Client: My target is Protein S100 from Percomorphaceae: MSELQTAMNTLLKVFHSYSGKEGDKFKLNKSELKKLLTTELEIVGKNGNVERLMQDLDLDKDGEVDFQEYVNFVATVTMMMDEFFQRNK

The starting design is an antibody Fv: VH: EVQLVESGGGLVQPGGSLRLSCAASEFTVSDYAMSWVRQAPGKGLEWVSVIINEYLAVYADSVKGRFTISRDSSKNTLYLQMNSLRAEDTAVYYCARDEGSDGANYWGQGTLVTVSS VL: DIQMTQPPSPLFASVGDRVTITCRASQSIRDGLAWYQQKPGKAPKLLIYKASNLESGVPSRFSGSGSETEFTLTISSLQPDDFATYYCQQNYLFPLTFGQGTKVEIK

Folding the sequences together gives this model.
């Protein structure tokens, strides 16, 4: 598997390791999403910032996050990491 | 002139905890990425962590799950909470203002952490 | 992780010598390399960023070159203030990694 395919497979594994715990096995509820964010991404300012990030990305609209919403979120976080390495105005 | 001053180092037993502080002056700590870098006695530099923005931090594998980087804008201070300390965590800990690809251009003087029985 | 390798220390030199310190990355880091100087009991000081850009306030006798996997720091005419340890660091991808350091000592 290429590096990119390995990364995409890792995205699948992480999502399903949290979504399979309770509720809908193919979606993340709010508790599962918060656990994923705090465990996997080391989100700063646990209480306020995690909730704000979820709201800003419209991740709590129906109380659950599907795979598409998760992938969009991961892309946003990846862009934050990339900004650290690039000079932004 | 930009200054960074670390504090909170000391002697601690294995399994113990310490909280390091890095007080910033002449700039707002929340406007920049901020890093911790450590140096064991007689050894080279090791990157520990960076706080990139209000949402995201990244850690070296050696400290993931044990250390937490944070900042308090009201005190203009960067923190490193160190839990479950081990002998190999013994080092001088530096804080730095990190400009990513432009490097870390401002550093504190360092604070010594000794983890020993 | 990207490993950064510097030659064994120490590097012995006299004032006035041209000193060249090398740094090798285990994979391409393009120009994502910084050089730091550190004296005993002091914090590191940034000298060079993006492989070849001189940090403000750093003397012009310091220069950096290289790209991809092979990099050099050059001191064109060593001064007494330049006896120190020099570290390369890649800042191309996480985790950020330093070389082991190269100590420049008086001959």
């Amino acid at each position: 598997m290429s590096e990119l395919q390995t990364a995409m497979n890792t995205l699948l594994k992480v999502f399903h390791s949290y979504s399979g715990k309770e509720g809908d096995k193919f979606k993340l509820n709010k508790s599962e999403l918060k656990k994923l964010l705090t465990t996997e991404l080391e989100i700063v300012g646990k209480n306020g910032n995690v909730e704000r990030l979820m709201q800003d990305l419209d991740l709590d609209k129906d109380g659950e996050v599907d795979f598409q919403e998760y992938v969009n979120f991961v892309a946003t976080v990846t862009m934050m990491m990339d900004e650290f390495f690039q000079r932004n105005k | 002139e930009v200054q960074l001053v670390e504090s909170g180092g000391g002697l601690v037993q294995p399994g113990g905890s310490l909280r390091l502080s890095c007080a910033a002056s002449e700039f707002t700590v929340s406007d920049y990425a901020m890093s911790w870098v450590r140096q064991a006695p007689g050894k080279g530099l090791e990157w520990v962590s960076v706080i990139i923005n209000e949402y995201l931090a990244v850690y070296a594998d050696s400290v993931k799950g044990r250390f937490t980087i944070s900042r308090d804008s009201s005190k203009n201070t960067l923190y490193l909470q160190m839990n479950s300390l081990r002998a190999e965590d013994t080092a001088v800990y530096y804080c730095a203002r990190d400009e990513g690809s432009d490097g870390a251009n401002y550093w504190g003087q360092g604070t010594l952490v000794t983890v020993s029985s | 992780d990207i490993q950064m390798t510097q030659p064994p220390s120490p590097l012995f030199a006299s004032v006035g010598d041209r000193v060249t310190i090398t740094c090798r990355a285990s994979q391409s880091i393009r120009d994502g390399l910084a050089w730091y100087q550190q004296k005993p009991g002091k914090a590191p000081k940034l000298l060079i960023y993006k492989a070849s850009n001189l940090e403000s306030g750093v003397p012009s006798r310091f220069s950096g070159s290289g790209s991809e996997t092979e990099f050099t720091l050059t001191i064109s005419s060593l001064q007494p203030d330049d006896f120190a340890t020099y570290y390369c660091q890649q800042n191309y991808l996480f985790p950020l990694t330093f070389g082991q350091g190269t100590k420049v000592e008086i001959k």

How does it sit?

Consultant: All structures and outcomes here are computed, not measured, with each effect inferred by comparing modelled interfaces. H: and L: mark the antibody's heavy and light chains, target residues have no prefix, and numbering runs sequentially along each chain.

CDR-H2 lies against Glu42, Val44, Asn49, Leu53 and Val77. Residues from all three heavy-chain loops surround Phe84, while CDR-L3 covers the helical patch of Met81, Phe84 and Phe85. This design is our first baseline.

Client: What do H:Ile52→Leu and H:Tyr55→Trp do in CDR-H2?

Consultant: H:Ile52 touches Phe84. H:Tyr55 rests on Asn49 and Leu53, hydrogen-bonds to Asp56 and pairs backbones with Val44. Predicted affinity increases, and this variant becomes the baseline. The leucine adds Met81, while the tryptophan gives up Asp56 but gains Ile43, Phe73, Val77 and Met80. Its larger ring probably fills a hydrophobic pocket, though either substitution could contribute.

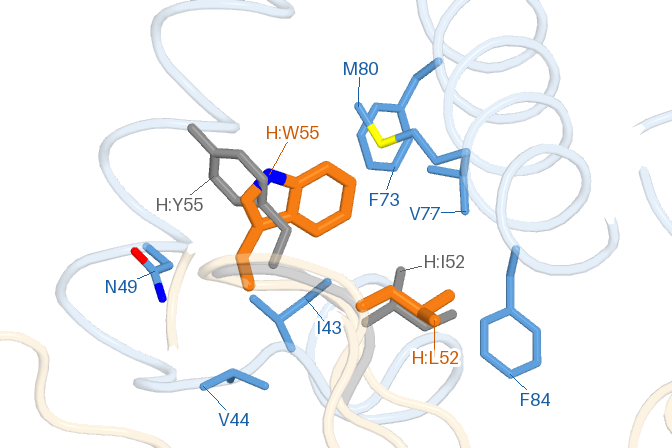
H:Tyr55→Trp and H:Ile52→Leu near Ile43, Phe73, Val77, Met80 and Phe84, with old side chains gray, new ones orange and target residues blue. The close-ups each come from a single predicted structure, whose polar contacts are dashed; the discussion ignores those that don't recur across predictions.

Client: And L:Asn91→Gly, L:Tyr92→Arg and L:Phe94→Val in CDR-L3?

Consultant: The first two positions graze Phe85, and L:Phe94 lies against Met81, Phe84 and Phe85. Predicted affinity decreases sharply, so the baseline stays. Valine keeps only Phe85. The lost packing may outweigh new CDR-H3 contacts with Arg87 and Lys89.

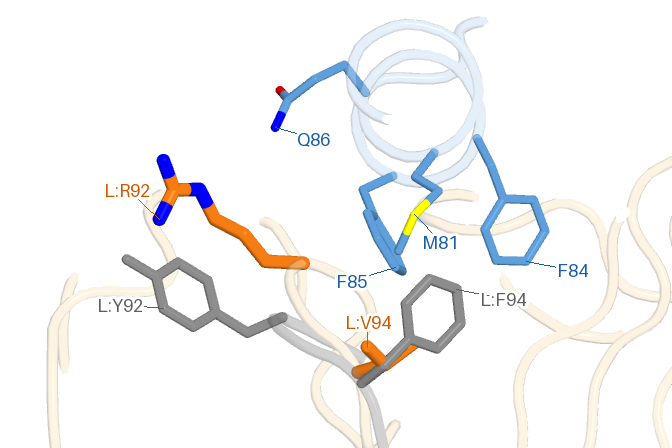
L:Phe94→Val and L:Tyr92→Arg beside Met81, Phe84, Phe85 and Gln86.

Client: What about H:Leu52→Tyr with H:Leu56→Ile?

Consultant: H:Leu52 contacts Met81 and Phe84, and H:Leu56 contacts Val77 and Met80. The pair decreases predicted affinity and is dropped. Tyrosine picks up Met80 as isoleucine loses it, and H:Trp55 trades Ile43, Phe73 and Val77 for Arg52. The reshaped neighbors seem to push the tryptophan out of its pocket.

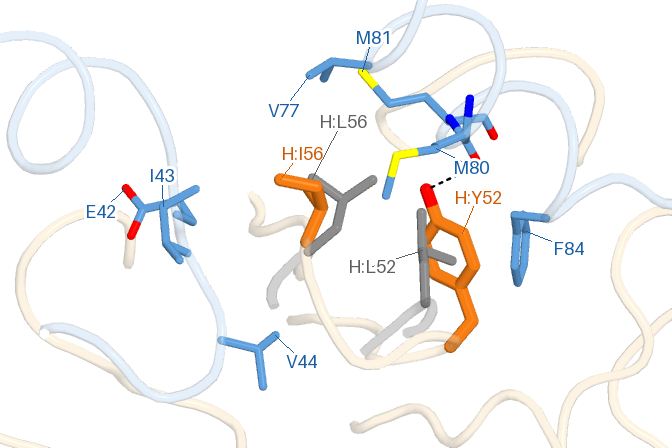
H:Leu52→Tyr and H:Leu56→Ile with Ile43, Val77, Met80, Met81 and Phe84.

Client: Suppose we combine H:Asn53→His, H:Gly100→Pro and L:Tyr92→Phe?

Consultant: The originals brush Met80, Phe84 and Phe85, respectively. A large decrease in predicted affinity rules this variant out. Histidine and proline sit more closely on Met80 and Phe84, but H:Ser101 loses its hydrogen bond to the Phe85 backbone. Proline may constrain CDR-H3 unfavorably, although its effect is not isolated.

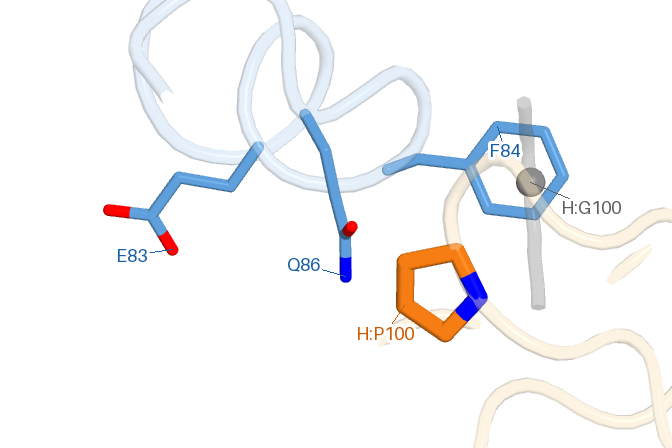
H:Gly100→Pro near Glu83, Phe84 and Gln86.

Client: How do H:Ala33→Leu, H:Glu54→Tyr and H:Trp55→Met fare?

Consultant: H:Ala33, in CDR-H1, touches Phe84, the H:Glu54 backbone bonds to Asn49, and H:Trp55 occupies its pocket. Predicted affinity decreases greatly, and none is kept. Leucine reaches Arg87 and tyrosine Arg52, but methionine retains just Leu53 and the Val44 backbone bond. Losing the broad ring is a likely cost.

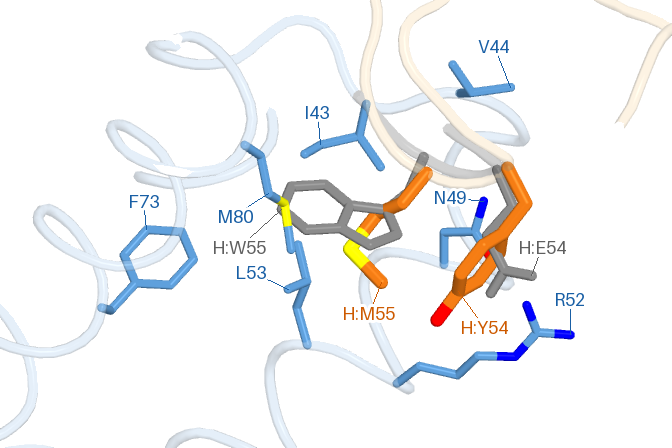
H:Trp55→Met and H:Glu54→Tyr among Val44, Asn49, Arg52, Leu53 and Phe73.

Client: What of H:Asp102→Ser alone?

Consultant: This CDR-H3 aspartate has no consistent target contact. Predicted affinity is essentially unchanged, so the aspartate stays. Serine hydrogen-bonds to the Lys89 backbone, but a bond to the possibly mobile chain end may be worth little.

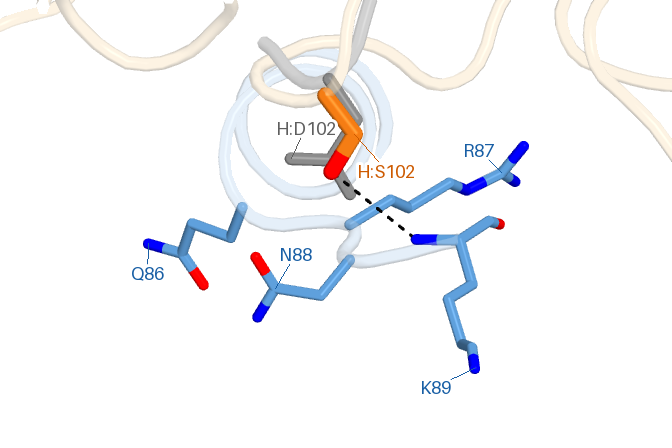
H:Asp102→Ser beside Gln86, Arg87, Asn88 and Lys89.

Client: And L:Leu93→Ser?

Consultant: This CDR-L3 leucine only skims Phe85. Predicted affinity holds about level, and the baseline stands. Serine skims it too, suggesting that this side chain contributes little.

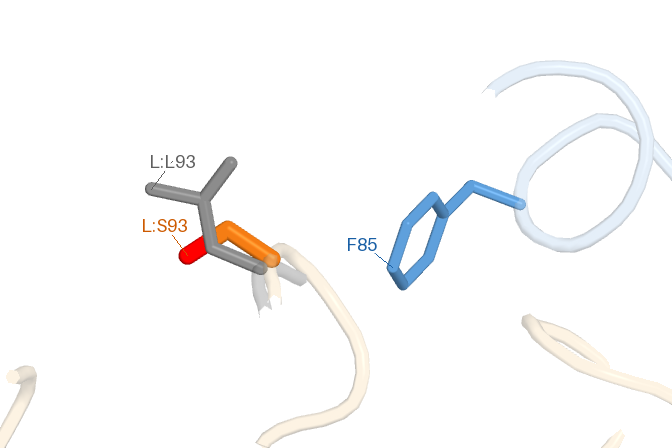
L:Leu93→Ser next to Phe85.

Client: What happens with H:Ser101→Tyr?

Consultant: The serine rests against Phe85 and hydrogen-bonds to its backbone. Predicted affinity decreases, so serine remains. Tyrosine contacts Phe85 and Gln86, but bonds to Phe85 through its own backbone instead. The small hydroxyl's bond apparently matters more than added bulk.

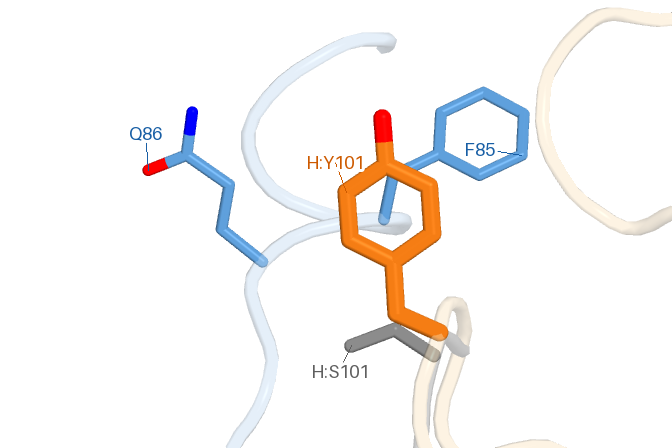
H:Ser101→Tyr with Phe85 and Gln86.

Client: How about H:Ile51→Glu with L:Leu93→Ile?

Consultant: H:Ile51 leans on Val44, and L:Leu93 lightly touches Phe85. There is no appreciable change in predicted affinity, and neither is adopted. The Phe85 contact stays faint and glutamate scarcely reaches Val44, so that packing looks dispensable.

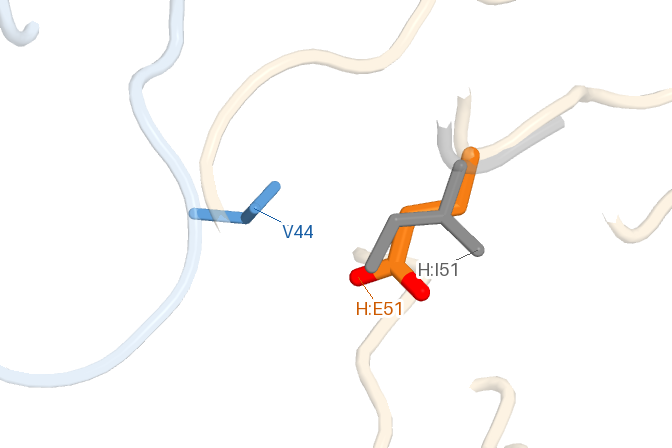
H:Ile51→Glu beside Val44.

Client: What does H:Tyr59→Arg do?

Consultant: This CDR-H2 tyrosine lies against Glu42, in a target loop. The substitution increases predicted affinity and joins the baseline. Arginine keeps the packing and adds a salt bridge and a backbone hydrogen bond to Glu42, while H:Ala57 now touches that residue and pairs backbones with it. Complementary charge probably helps secure the loop.

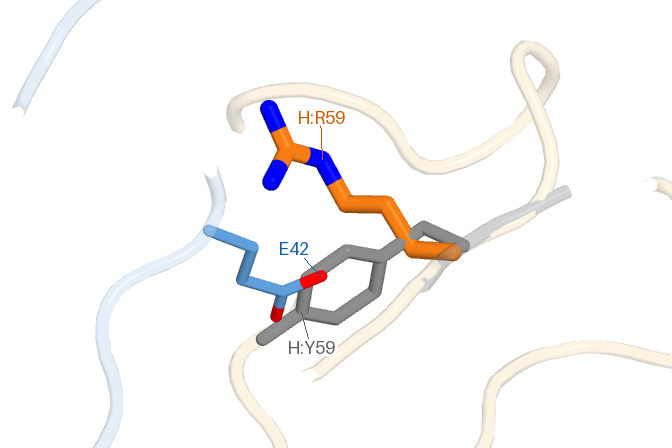
H:Tyr59→Arg next to Glu42.

Client: And H:Gly103→Val with L:Phe94→Leu?

Consultant: H:Gly103 makes no stable contact, whereas L:Phe94 spans Met81, Phe84 and Phe85. Predicted affinity decreases steeply, and both are discarded. Valine finds no partner, and the new leucine holds only Phe85. H:Leu52 also loses Met81, and H:Leu56 loses Val77 and Met80. The aromatic ring may therefore support heavy-chain packing, though valine could share the blame.

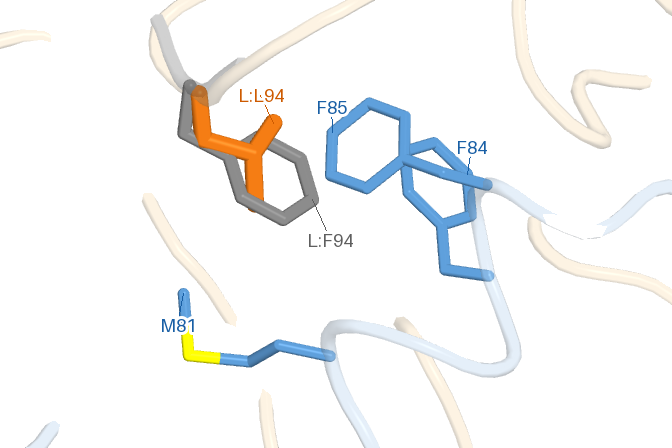
L:Phe94→Leu with Met81, Phe84 and Phe85.

Client: What comes of H:Ala57→Phe, L:Leu93→Tyr and L:Leu96→Val?

Consultant: H:Ala57 pairs with Glu42, L:Leu93 grazes Phe85, and L:Leu96 contacts Phe84 and Phe85. The result is a large decrease in predicted affinity, leaving the baseline intact. Phenylalanine reaches Val44, but the backbone bonds from H:55, H:57 and H:59 to that loop disappear, and valine misses Phe84. Crowding at one site and underfilling at the other are both plausible.

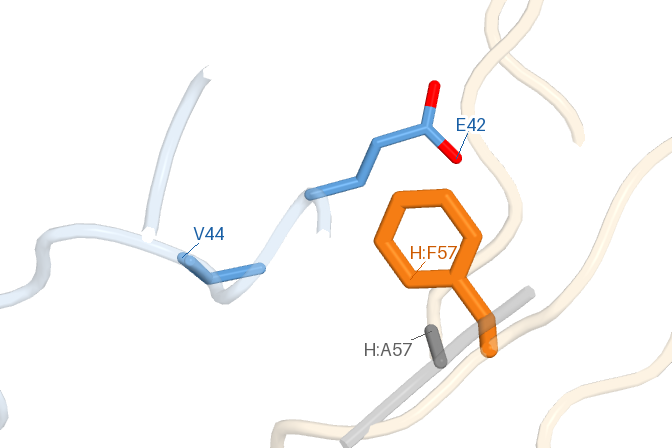
H:Ala57→Phe near Glu42 and Val44.

Client: Consider H:Gly100→Ile, L:Tyr49→Asp and L:Phe94→Asn.

Consultant: H:Gly100 brushes Phe84 and Arg87, the framework residue L:Tyr49 has no regular contact, and L:Phe94 covers its hydrophobic patch. Predicted affinity decreases, so these are set aside. Isoleucine meets Phe84 and Phe85, but asparagine retains only Phe85, and H:Val50 and H:Leu52 lose Phe84 and Met81, respectively. Again, the missing ring may be responsible.

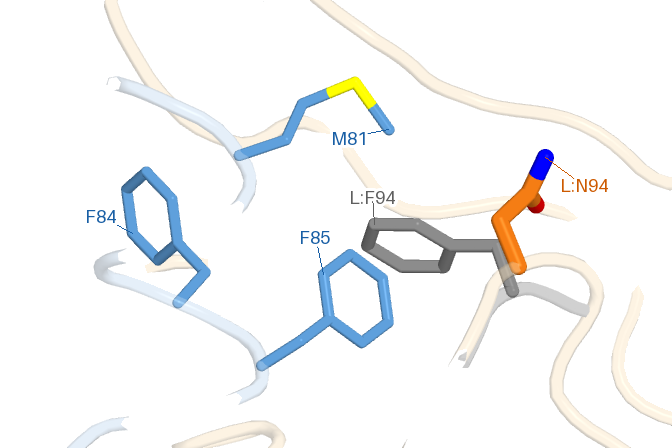
L:Phe94→Asn beside Met81, Phe84 and Phe85.

Client: What about H:Asp102→Ala, H:Asn105→Lys and L:Glu55→Gln?

Consultant: H:Asp102 now faintly touches Arg87 and Asn88. The others, in CDR-H3 and CDR-L2, have no lasting contact. Predicted affinity increases, and all three enter the baseline. None of the new residues engages the target steadily, but H:Ser101 gains bonds to the backbones of Phe85 and Gln86, and L:Lys50 to that of Lys89. The effect seems indirect, and the contacts do not reveal which substitution causes it.

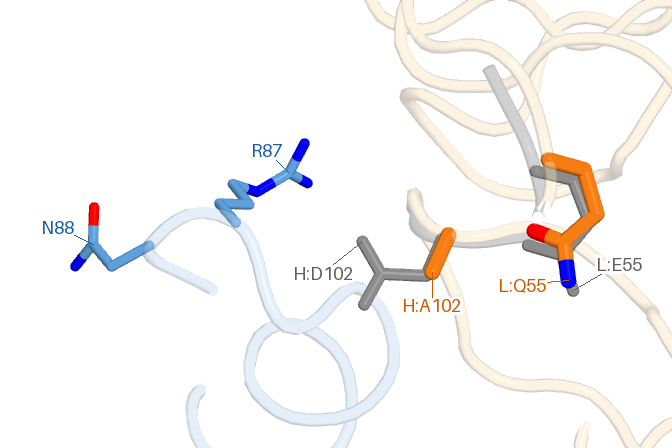
H:Asp102→Ala and L:Glu55→Gln, shown with Arg87 and Asn88.

Client: And H:Trp55→Thr, H:Gly100→Glu and L:Asn91→Val?

Consultant: H:Trp55 fills its pocket, H:Gly100 skims Phe84 through Gln86, and L:Asn91 grazes Phe85. This combination decreases predicted affinity and is not retained. Threonine keeps only Met80 and the Val44 backbone bond, while glutamate and valine remain peripheral. The vacated pocket probably contributes, as may lost backbone bonds from H:Glu54 and H:Ser101.

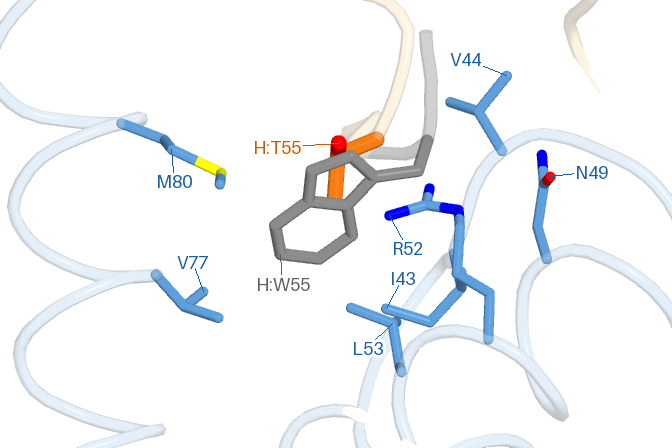
H:Trp55→Thr among Ile43, Val44, Asn49, Leu53, Val77 and Met80.

Client: Which design is best overall?

Consultant: The one carrying H:Ile52→Leu, H:Tyr55→Trp, H:Tyr59→Arg, H:Asp102→Ala, H:Asn105→Lys and L:Glu55→Gln. Its predicted affinity increases greatly over the start, and its interface is modelled with confidence.

Its sequence is: VH: EVQLVESGGGLVQPGGSLRLSCAASEFTVSDYAMSWVRQAPGKGLEWVSVILNEWLAVRADSVKGRFTISRDSSKNTLYLQMNSLRAEDTAVYYCARDEGSAGAKYWGQGTLVTVSS VL: DIQMTQPPSPLFASVGDRVTITCRASQSIRDGLAWYQQKPGKAPKLLIYKASNLQSGVPSRFSGSGSETEFTLTISSLQPDDFATYYCQQNYLFPLTFGQGTKVEIK

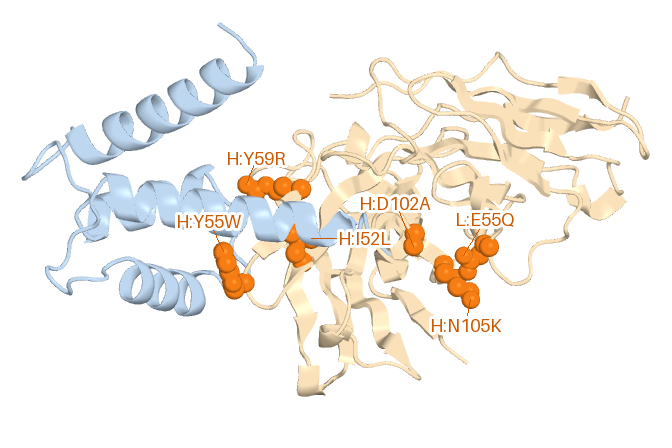
The whole final complex, with the target pale blue, the binder pale orange and side chains that differ from the start as orange spheres.

Client: So what does this target want from a binder?

Consultant: The predictions favor two aromatic anchors: tryptophan at H:55, in the pocket lined by Ile43, Leu53, Phe73, Val77 and Met80, and phenylalanine at L:94, across Met81, Phe84 and Phe85. Leucines at H:52, H:56 and L:96 complete the hydrophobic packing. Around it, they favor arginine at H:59 for Glu42, a small residue at H:57 that permits backbone pairing, and serine at H:101 to bond with the target's backbone.

They disfavor a bulky ring at H:101. Shrinking either anchor, reshaping those leucines, or enlarging H:57 or H:100 also looks risky, although that evidence comes from combined substitutions. Extra contacts near the target's C-terminus do not appear to make up for a lost anchor.